Changing a minibinder against 3-hydroxybutyryl-CoA dehydrogenase

Target sequence: MKVEDVKKVAVMGAGDMGHGIAEVALLAGYKVAMRDIEQRFVDKGLSRIKGSLDKLVEKQKITADNQKAMLANIKTFVDIAESVKDADFVIEAVPEIMDLKKQVFQALDKAAPKHAILASNTSNMSITEIAAVTSRPGQVVGFHFFNPAVLMKLVEVTKGGKTSEETMQVAYNLALKMNKAPVRVEKDSIGFVYNRIQAPTAILLNLILEKGEAAPMEIDAKMRKIGMPMGPYELMDYVGLDVAYHSALYFAEKLSRDYAPPSWLKAKIDAGTLGKKTGKGIFDWSKGRPEIDLSKAKEDFDPTLLIAIQVNEATKLLEGGVVKNAEEIDKAMVNGGGSAFGPFQLGKSIGYDKLAKICEDLAKKYSIKSFEPTGTLKKGKI

Starting binder sequence: MPRKFDDDLDERLRAFVFDLSFFFFNGEKSDEEIEELIEDAIEIFAEVNNVEYDDELEDRFYDYF

Modelled complex:
Amino acid sequence: MKVEDVKKVAVMGAGDMGHGIAEVALLAGYKVAMRDIEQRFVDKGLSRIKGSLDKLVEKQKITADNQKAMLANIKTFVDIAESVKDADFVIEAVPEIMDLKKQVFQALDKAAPKHAILASNTSNMSITEIAAVTSRPGQVVGFHFFNPAVLMKLVEVTKGGKTSEETMQVAYNLALKMNKAPVRVEKDSIGFVYNRIQAPTAILLNLILEKGEAAPMEIDAKMRKIGMPMGPYELMDYVGLDVAYHSALYFAEKLSRDYAPPSWLKAKIDAGTLGKKTGKGIFDWSKGRPEIDLSKAKEDFDPTLLIAIQVNEATKLLEGGVVKNAEEIDKAMVNGGGSAFGPFQLGKSIGYDKLAKICEDLAKKYSIKSFEPTGTLKKGKI
Amino acid sequence: MPRKFDDDLDERLRAFVFDLSFFFFNGEKSDEEIEELIEDAIEIFAEVNNVEYDDELEDRFYDYF
């Protein structure tokens, strides 16, 4: 099957991810089946799609006639078999429970046409294991959208142990047809690409506060002076400390104890001081945005520290065979993550030997194994 | 007088969107909560950089996610 043969996309799940994925497919001109376990869930999902399309019409991104045609292209279902009867590509976005995903994939395998590709939106479960419950493991693929799916461009296309190259190519090209920025992920990995590369930044920022090496004001003032609209600690409050806390727990469980949330963050969670939304977090938000006193900047704080640990983490994806080459990672971060430069483009400009030294020094200073420079980074031939 | 949008501001905008994207990636926020955060973030960028908040800035902001 080629991507041009895909006419109908089915989405299993009408929640936050499912309705958004269904909308992305509608915007790309596909016929869509959206399914959930109860009528009220699919009705809510459809209402959310209509509301989102209404805003696009208001902003003149699509016409009212475009919206009418798109809404005529979606049908809602409760029954799995009816929803995938004539589907070419099926995207599963049900809750992250392995037994549930296996049951859904068994039903999809039985009911979907023999040519259909079965994809999972999972962020952390084995595509190989999901595929193993089907009779078509070569047609099972990871197809991971980021929330909100309509907004976020990056799609991680993950190869399971038996996923065929034909299936990978159709999924990759389908993401392109959906106006997304796909990246090939050659095997399962914790945090995949985008989240994995960013994850060690939290370790360093958390340790700076935990060890009392700088006040949040001092770091954020420095970052504001070099042109950032928000420093990292203001940003943590802005999106919510509970987000940072749950991310830390995930990486601590799945990747390394180095990611364990620090005691100061746990204390904020326990006190219910979660940031902007609660009026207080790391900073006081009761009178609006915290005032950042630029005169308090920690002038010897070097933002290159953050770049070094991110580039180092990106080299682990290369060494693990998670992504084929550095160019693919750079394209994903530029096209899908909005970055002006990919991590390897930026790392080459700064000097890989300098970044390796920084990582080595950080690993020793904090006794953090996750900061140890890879052999790839130390050699600098990327 | 508002600063005209240039390549330096574009790089700053991309860096800001990149930082925001890092924290938006859990599916636990409502559509309304995400919209409010994005609208506030555009205002913050415009204010800090002395740039006019207009439809063009908003479109660039959304295009970089």

Every structure and every effect on binding described here is inferred by computation, not observed in an experiment.

1. What does L37M do to the starting design, our first reference? Binder Leu37, in helix 2, rests against target Tyr238 and hydrogen-bonds to it through its backbone. Prediction: The change is expected to be harmless, and the reference stays as it is. Methionine keeps both contacts, so either hydrophobic side chain seems to serve. Elsewhere, binder Val48 meets target Arg224, and binder Phe65 loses its backbone hydrogen bond to target Lys153.

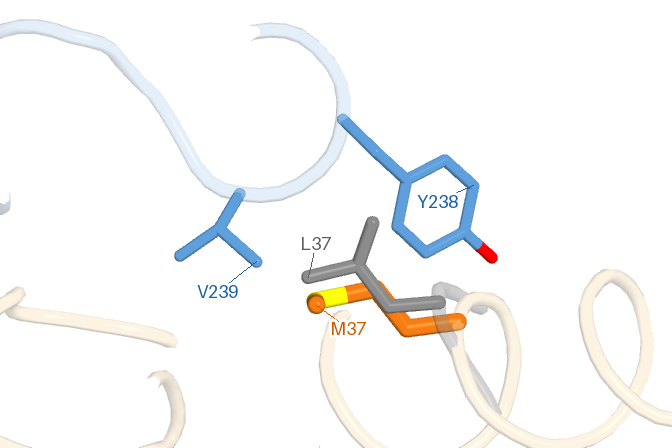
L37M beside target Tyr238 and Val239, with the old side chain gray, the new one orange and target residues blue. Here and below, any dashes link polar atoms that lie close in one sampled model; some don't hold up in repeat predictions, and the text doesn't count them.

2. How does F25M+V48T fare? Binder Phe25, in helix 1, lies against target Phe146, Met152 and Tyr194, while Val48, in helix 2, only grazes target Arg224, Pro229 and Arg289. Prediction: The pair is expected to enhance affinity, and both changes enter the reference. Met25 keeps Phe146 and Tyr194, and Thr48 settles against Pro229 and hydrogen-bonds to Arg289. Binder Phe22, Lys29 and Glu35 also gain contacts. Flexible methionine may let the helix seat more closely, but neither change can be credited alone.

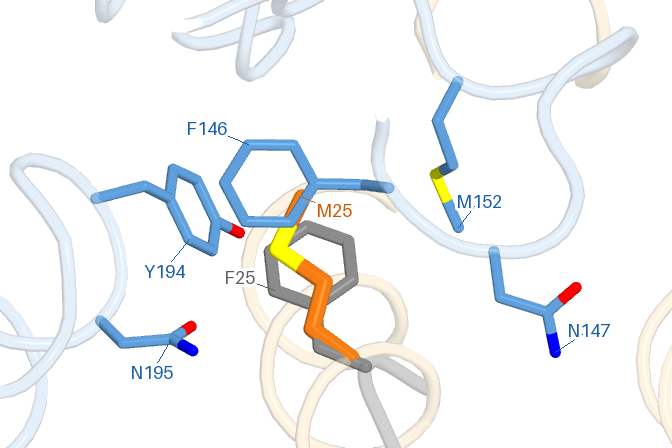
F25M among target Phe146, Asn147, Met152, Tyr194 and Asn195.

3. What follows from F22Y+F23E, both in helix 1? Binder Phe22 touches target Tyr194, Asn195, Gln198 and Ala199, with a backbone hydrogen bond to Tyr194. Binder Phe23 covers target Leu235, Met236 and Val239. Prediction: Together they are predicted to be helpful, and both are carried forward. Tyr22 retains Tyr194, Asn195 and Gln198 but loses the hydrogen bond, and Glu23 still reaches Leu235 and Val239. The contacts do not explain the gain, though more polar side chains may suit partly exposed positions.

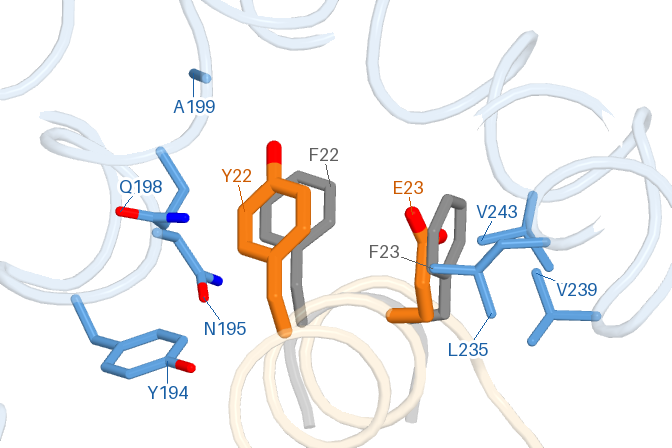
F22Y+F23E with target Tyr194, Asn195, Gln198, Ala199, Leu235, Val239 and Val243.

4. What is the effect of R12L+A41F? Binder Arg12, in helix 1, touches target Gly227, and the backbone of Ala41, in helix 2, hydrogen-bonds to target Tyr238. Prediction: This variant is expected to reduce affinity and is set aside. Leu12 still touches Gly227. Phe41 meets target Met230 and Tyr238 but loses the hydrogen bond, while binder Arg14, Asp19 and Leu20 each lose a contact. The added ring may crowd helix 1, although the loss of arginine could also be responsible.

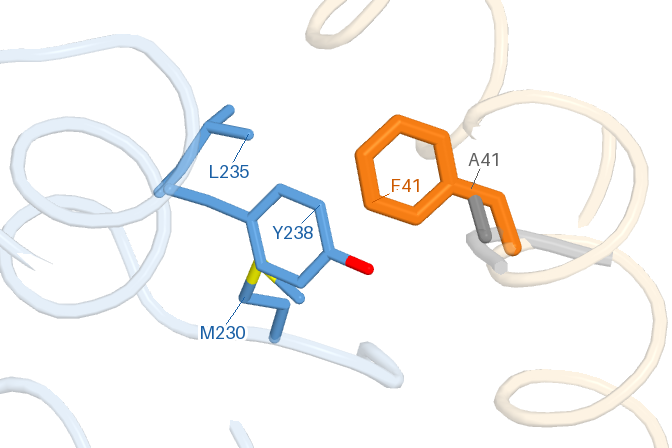
A41F near target Met230, Leu235 and Tyr238.

5. What happens with R12F, which places an aromatic ring where binder Arg12 meets target Gly227? Prediction: A large reduction in affinity is expected, so Arg12 stays. The variant cannot be placed reliably on the target, leaving no new contacts to interpret. Both hydrophobic replacements at this position occur in poorer variants, which suggests that arginine's charge or flexibility matters.

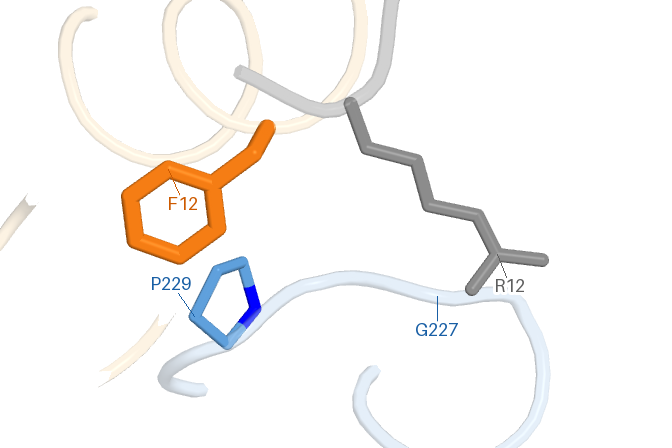
R12F laid onto the reference pose, beside target Gly227 and Pro229.

6. How does the binder respond to F65A? Its terminal loop residue, Phe65, lies against target Leu151 and Met152 and forms a backbone-to-backbone hydrogen bond with target Lys153. Prediction: The change is predicted to be very harmful and is not kept. Ala65 touches only Leu151. Binder Tyr22 and Thr48 also lose contacts, and binder Asp31 comes near the like-charged target Asp16. The ring probably anchors the tail on this hydrophobic patch, since variant 1 loses the same backbone bond without predicted harm.

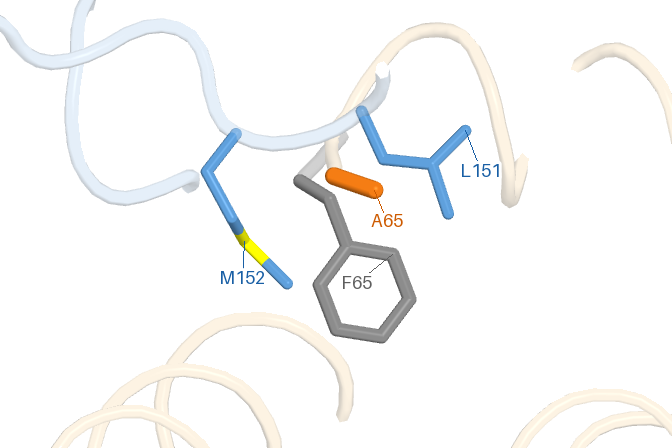
F65A next to target Leu151 and Met152.

7. Where does F16L+I34V lead? Binder Phe16, in helix 1, covers target Pro229 and Met230, and Ile34, in helix 2, sits against target Pro148. Prediction: Affinity is expected to fall sharply, and the reference is retained. Val34 still meets Pro148, but Leu16 reaches only Pro229. Binder Arg14 and Phe18 also lose contacts with target Gly338 and Gly337, respectively. The smaller side chains may underfill the interface, though their shares of the loss are unknown.

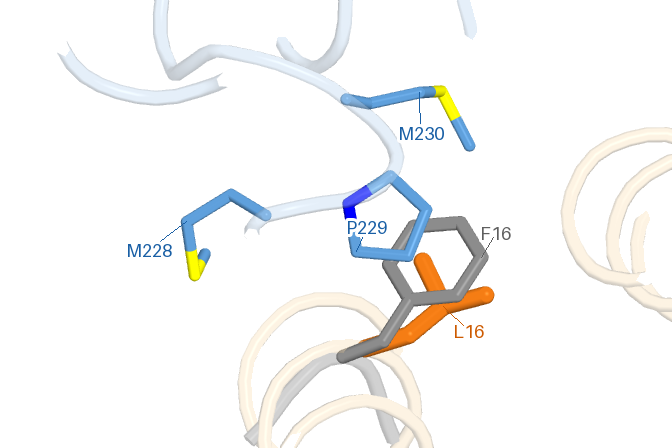
F16L beside target Met228, Pro229 and Met230.

8. What comes of A41P+F65I? Binder Ala41 offers its backbone to target Tyr238, and Phe65 holds the tail against target Leu151, Met152 and Lys153. Prediction: The combination is predicted to be highly harmful, and neither change is adopted. No dependable bound arrangement emerges. Proline lacks a backbone NH and may distort helix 2, while branched isoleucine may be a poor substitute for a flat ring. Either could account for the result.

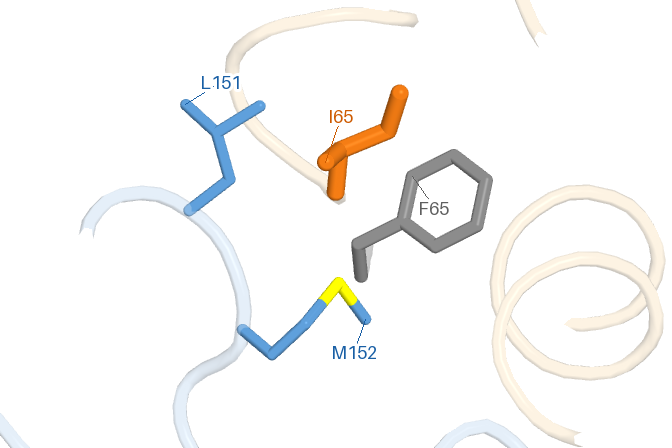
F65I with target Leu151 and Met152.

9. What does R14M+Y62W bring? Binder Arg14, in helix 1, runs along target Gly338, Ser339 and Ala340 and hydrogen-bonds to the Gly338 backbone. Binder Tyr62, in helix 3, touches target Leu151. Prediction: These changes are expected to reduce affinity greatly, so both are dropped. The binder's position on the target becomes uncertain. Methionine cannot donate arginine's hydrogen bond, and tryptophan may be too bulky beside Leu151, but the two effects cannot be separated.

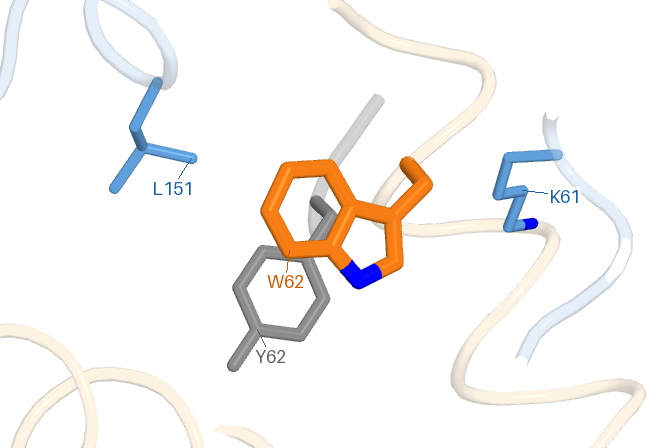
Y62W laid onto the reference pose, near target Lys61 and Leu151.

10. How does F18Y+L37G compare with the reference? Binder Phe18, in helix 1, contacts target Tyr194, Gln198, Met333, Gly337 and Ser339. Both it and Leu37 make backbone hydrogen bonds, to Tyr194 and to target Tyr238 respectively. Prediction: The pair is predicted to be harmful and goes no further. Tyr18 gains a hydrogen bond to target Gln310 but gives up the Tyr194 bond and the Gly337 contact. Gly37 keeps its bond but has no side chain to rest on Tyr238. That lost packing, or glycine's tendency to loosen helices, may outweigh the new bond.

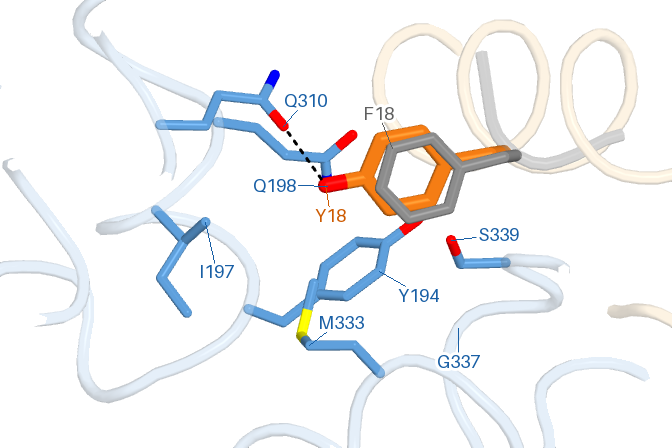
F18Y among target Tyr194, Ile197, Gln198, Gln310, Met333, Gly337 and Ser339.

11. What results from Y22G+I44M? Binder Tyr22 lies along target Tyr194, Asn195 and Gln198, and Ile44, in helix 2, touches target Tyr238 and Arg289. Prediction: Reduced affinity is expected, and the reference stands. Met44 adds a contact with target Met230, but Gly22 makes only a backbone hydrogen bond to Tyr194. Binder Asp40 and Thr48 lose contacts too. Removing the ring from helix 1 is a plausible cause, although I44M is not tested alone.

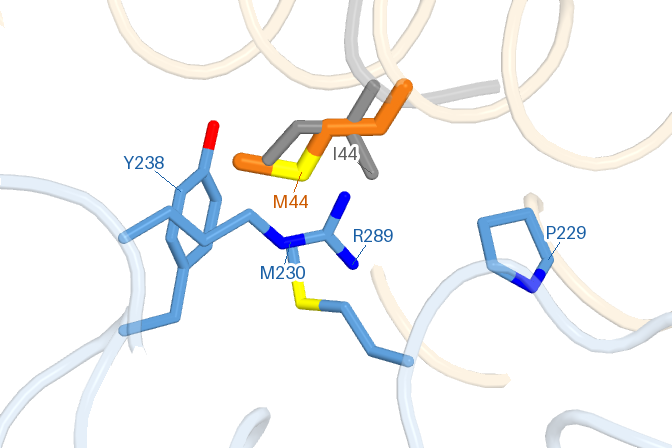
I44M with target Pro229, Met230, Tyr238 and Arg289.

12. What does M25I+F65H do? Binder Met25 fits against target Phe146 and Tyr194, and Phe65 covers target Leu151 and Met152. Prediction: This variant is predicted to be severely harmful and is discarded. It has no trustworthy placement on the target. Histidine is smaller and more polar than phenylalanine, so it probably suits the hydrophobic patch poorly. The stiffer, branched Ile25 may also contribute.

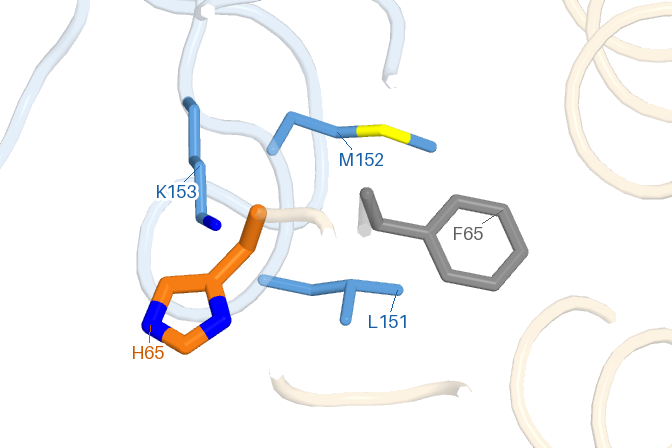
F65H laid onto the reference pose, beside target Leu151, Met152 and Lys153.

13. What is the effect of T48S? Binder Thr48 touches target Pro229 and hydrogen-bonds to target Arg289. Prediction: The change is predicted to be harmless but no improvement, so Thr48 remains. Ser48 keeps the Pro229 contact and loses the hydrogen bond. That bond therefore seems to contribute little and is unlikely to explain the gain in variant 2.

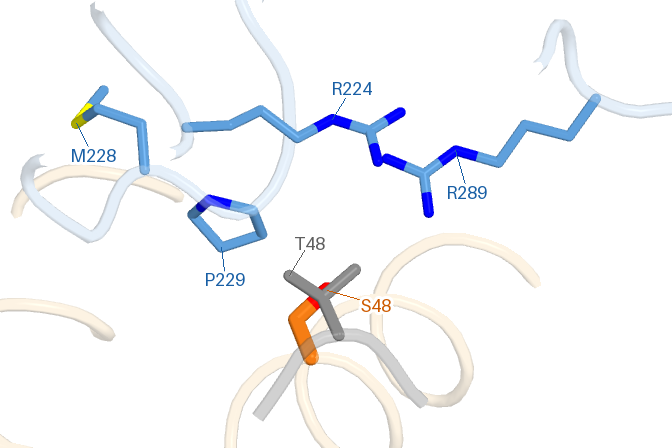
T48S near target Arg224, Met228, Pro229 and Arg289.

14. How does D31S fare? Binder Asp31, in helix 2, forms a salt bridge with target Arg48. Prediction: Serine is expected to enhance affinity and joins the reference. Ser31 gives up the salt bridge, hydrogen-bonds to target Asn147 and nestles against target Pro148. A small, neutral side chain may fit this loop better. It also removes a negative charge from the neighborhood of target Asp16, a possible source of repulsion.

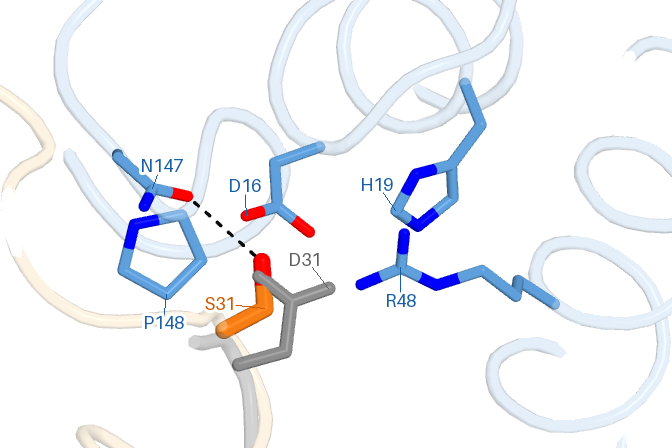
D31S with target Asp16, His19, Arg48, Asn147 and Pro148.

15. What happens with F18N+S21V, both in helix 1? Binder Phe18 sits among target Tyr194, Gln198, Met333, Gly337 and Ser339, while Ser21 only brushes target Met152, Tyr194 and Gly337. Prediction: The pair is predicted to be helpful, and both changes are kept. Asn18 loses Met333 but retains the backbone bond to Tyr194, adding hydrogen bonds to Tyr194, Gln198 and the Gly337 backbone. Val21 now presses against all three of its neighbors. The amide probably satisfies polar groups while valine fills a gap, though only their joint effect is modelled.

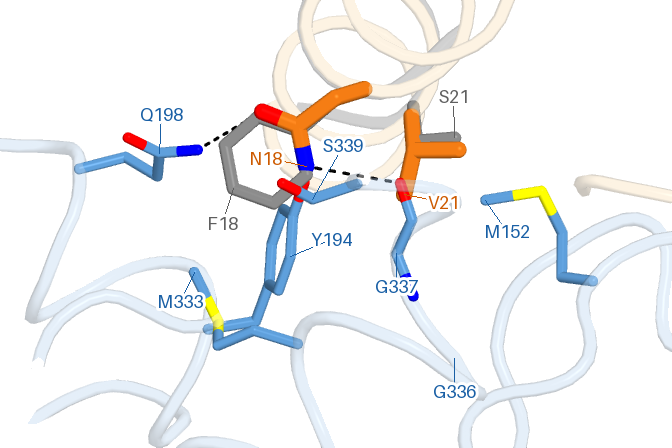
F18N+S21V among target Met152, Tyr194, Gln198, Met333, Gly336, Gly337 and Ser339.

The best design is variant 15, which carries F18N+S21V+F22Y+F23E+F25M+D31S+V48T. Its modelled interface is confident, and its predicted binding is far better than that of the starting design.

Final binder sequence: MPRKFDDDLDERLRAFVNDLVYEFMNGEKSSEEIEELIEDAIEIFAETNNVEYDDELEDRFYDYF

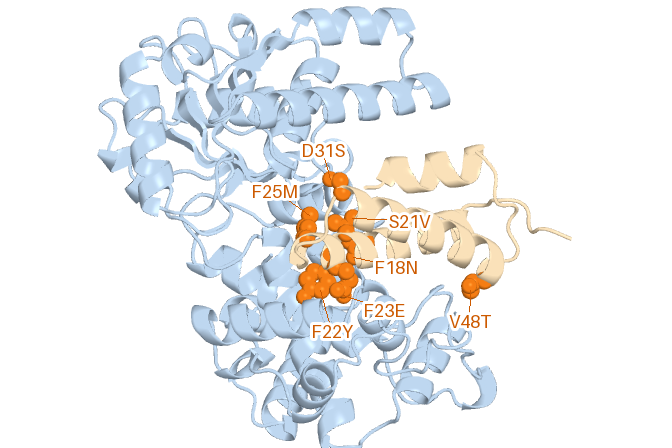
The final complex, with the target pale blue, the binder pale orange and side chains that differ from the start as orange spheres.

What does this target want from a binder? Around target Tyr194 and Gln198, the predictions favor a mix of polar and hydrophobic side chains on helix 1: an amide at binder position 18, a compact hydrophobic residue at 21, an aromatic ring at 22 and flexible methionine at 25, with glutamate accepted at 23. These arrive in pairs, so their individual value is uncertain.

The clearest preferences come from single changes. They favor phenylalanine at binder position 65, over target Leu151 and Met152, arginine at 12, and small, neutral serine at 31, beside target Asn147 and Pro148. Position 37 accepts leucine or methionine against target Tyr238, and position 48 accepts threonine or serine against target Pro229. Paired changes give weaker support for keeping binder Arg14, Phe16, Ile34, Ala41 and Tyr62.

The predictions disfavor smaller or polar replacements for Phe65, hydrophobic replacements for the two binder arginines, glycine or proline in the contacting helices, and bulk at position 41. An added hydrogen bond or salt bridge does not by itself mark a better design here.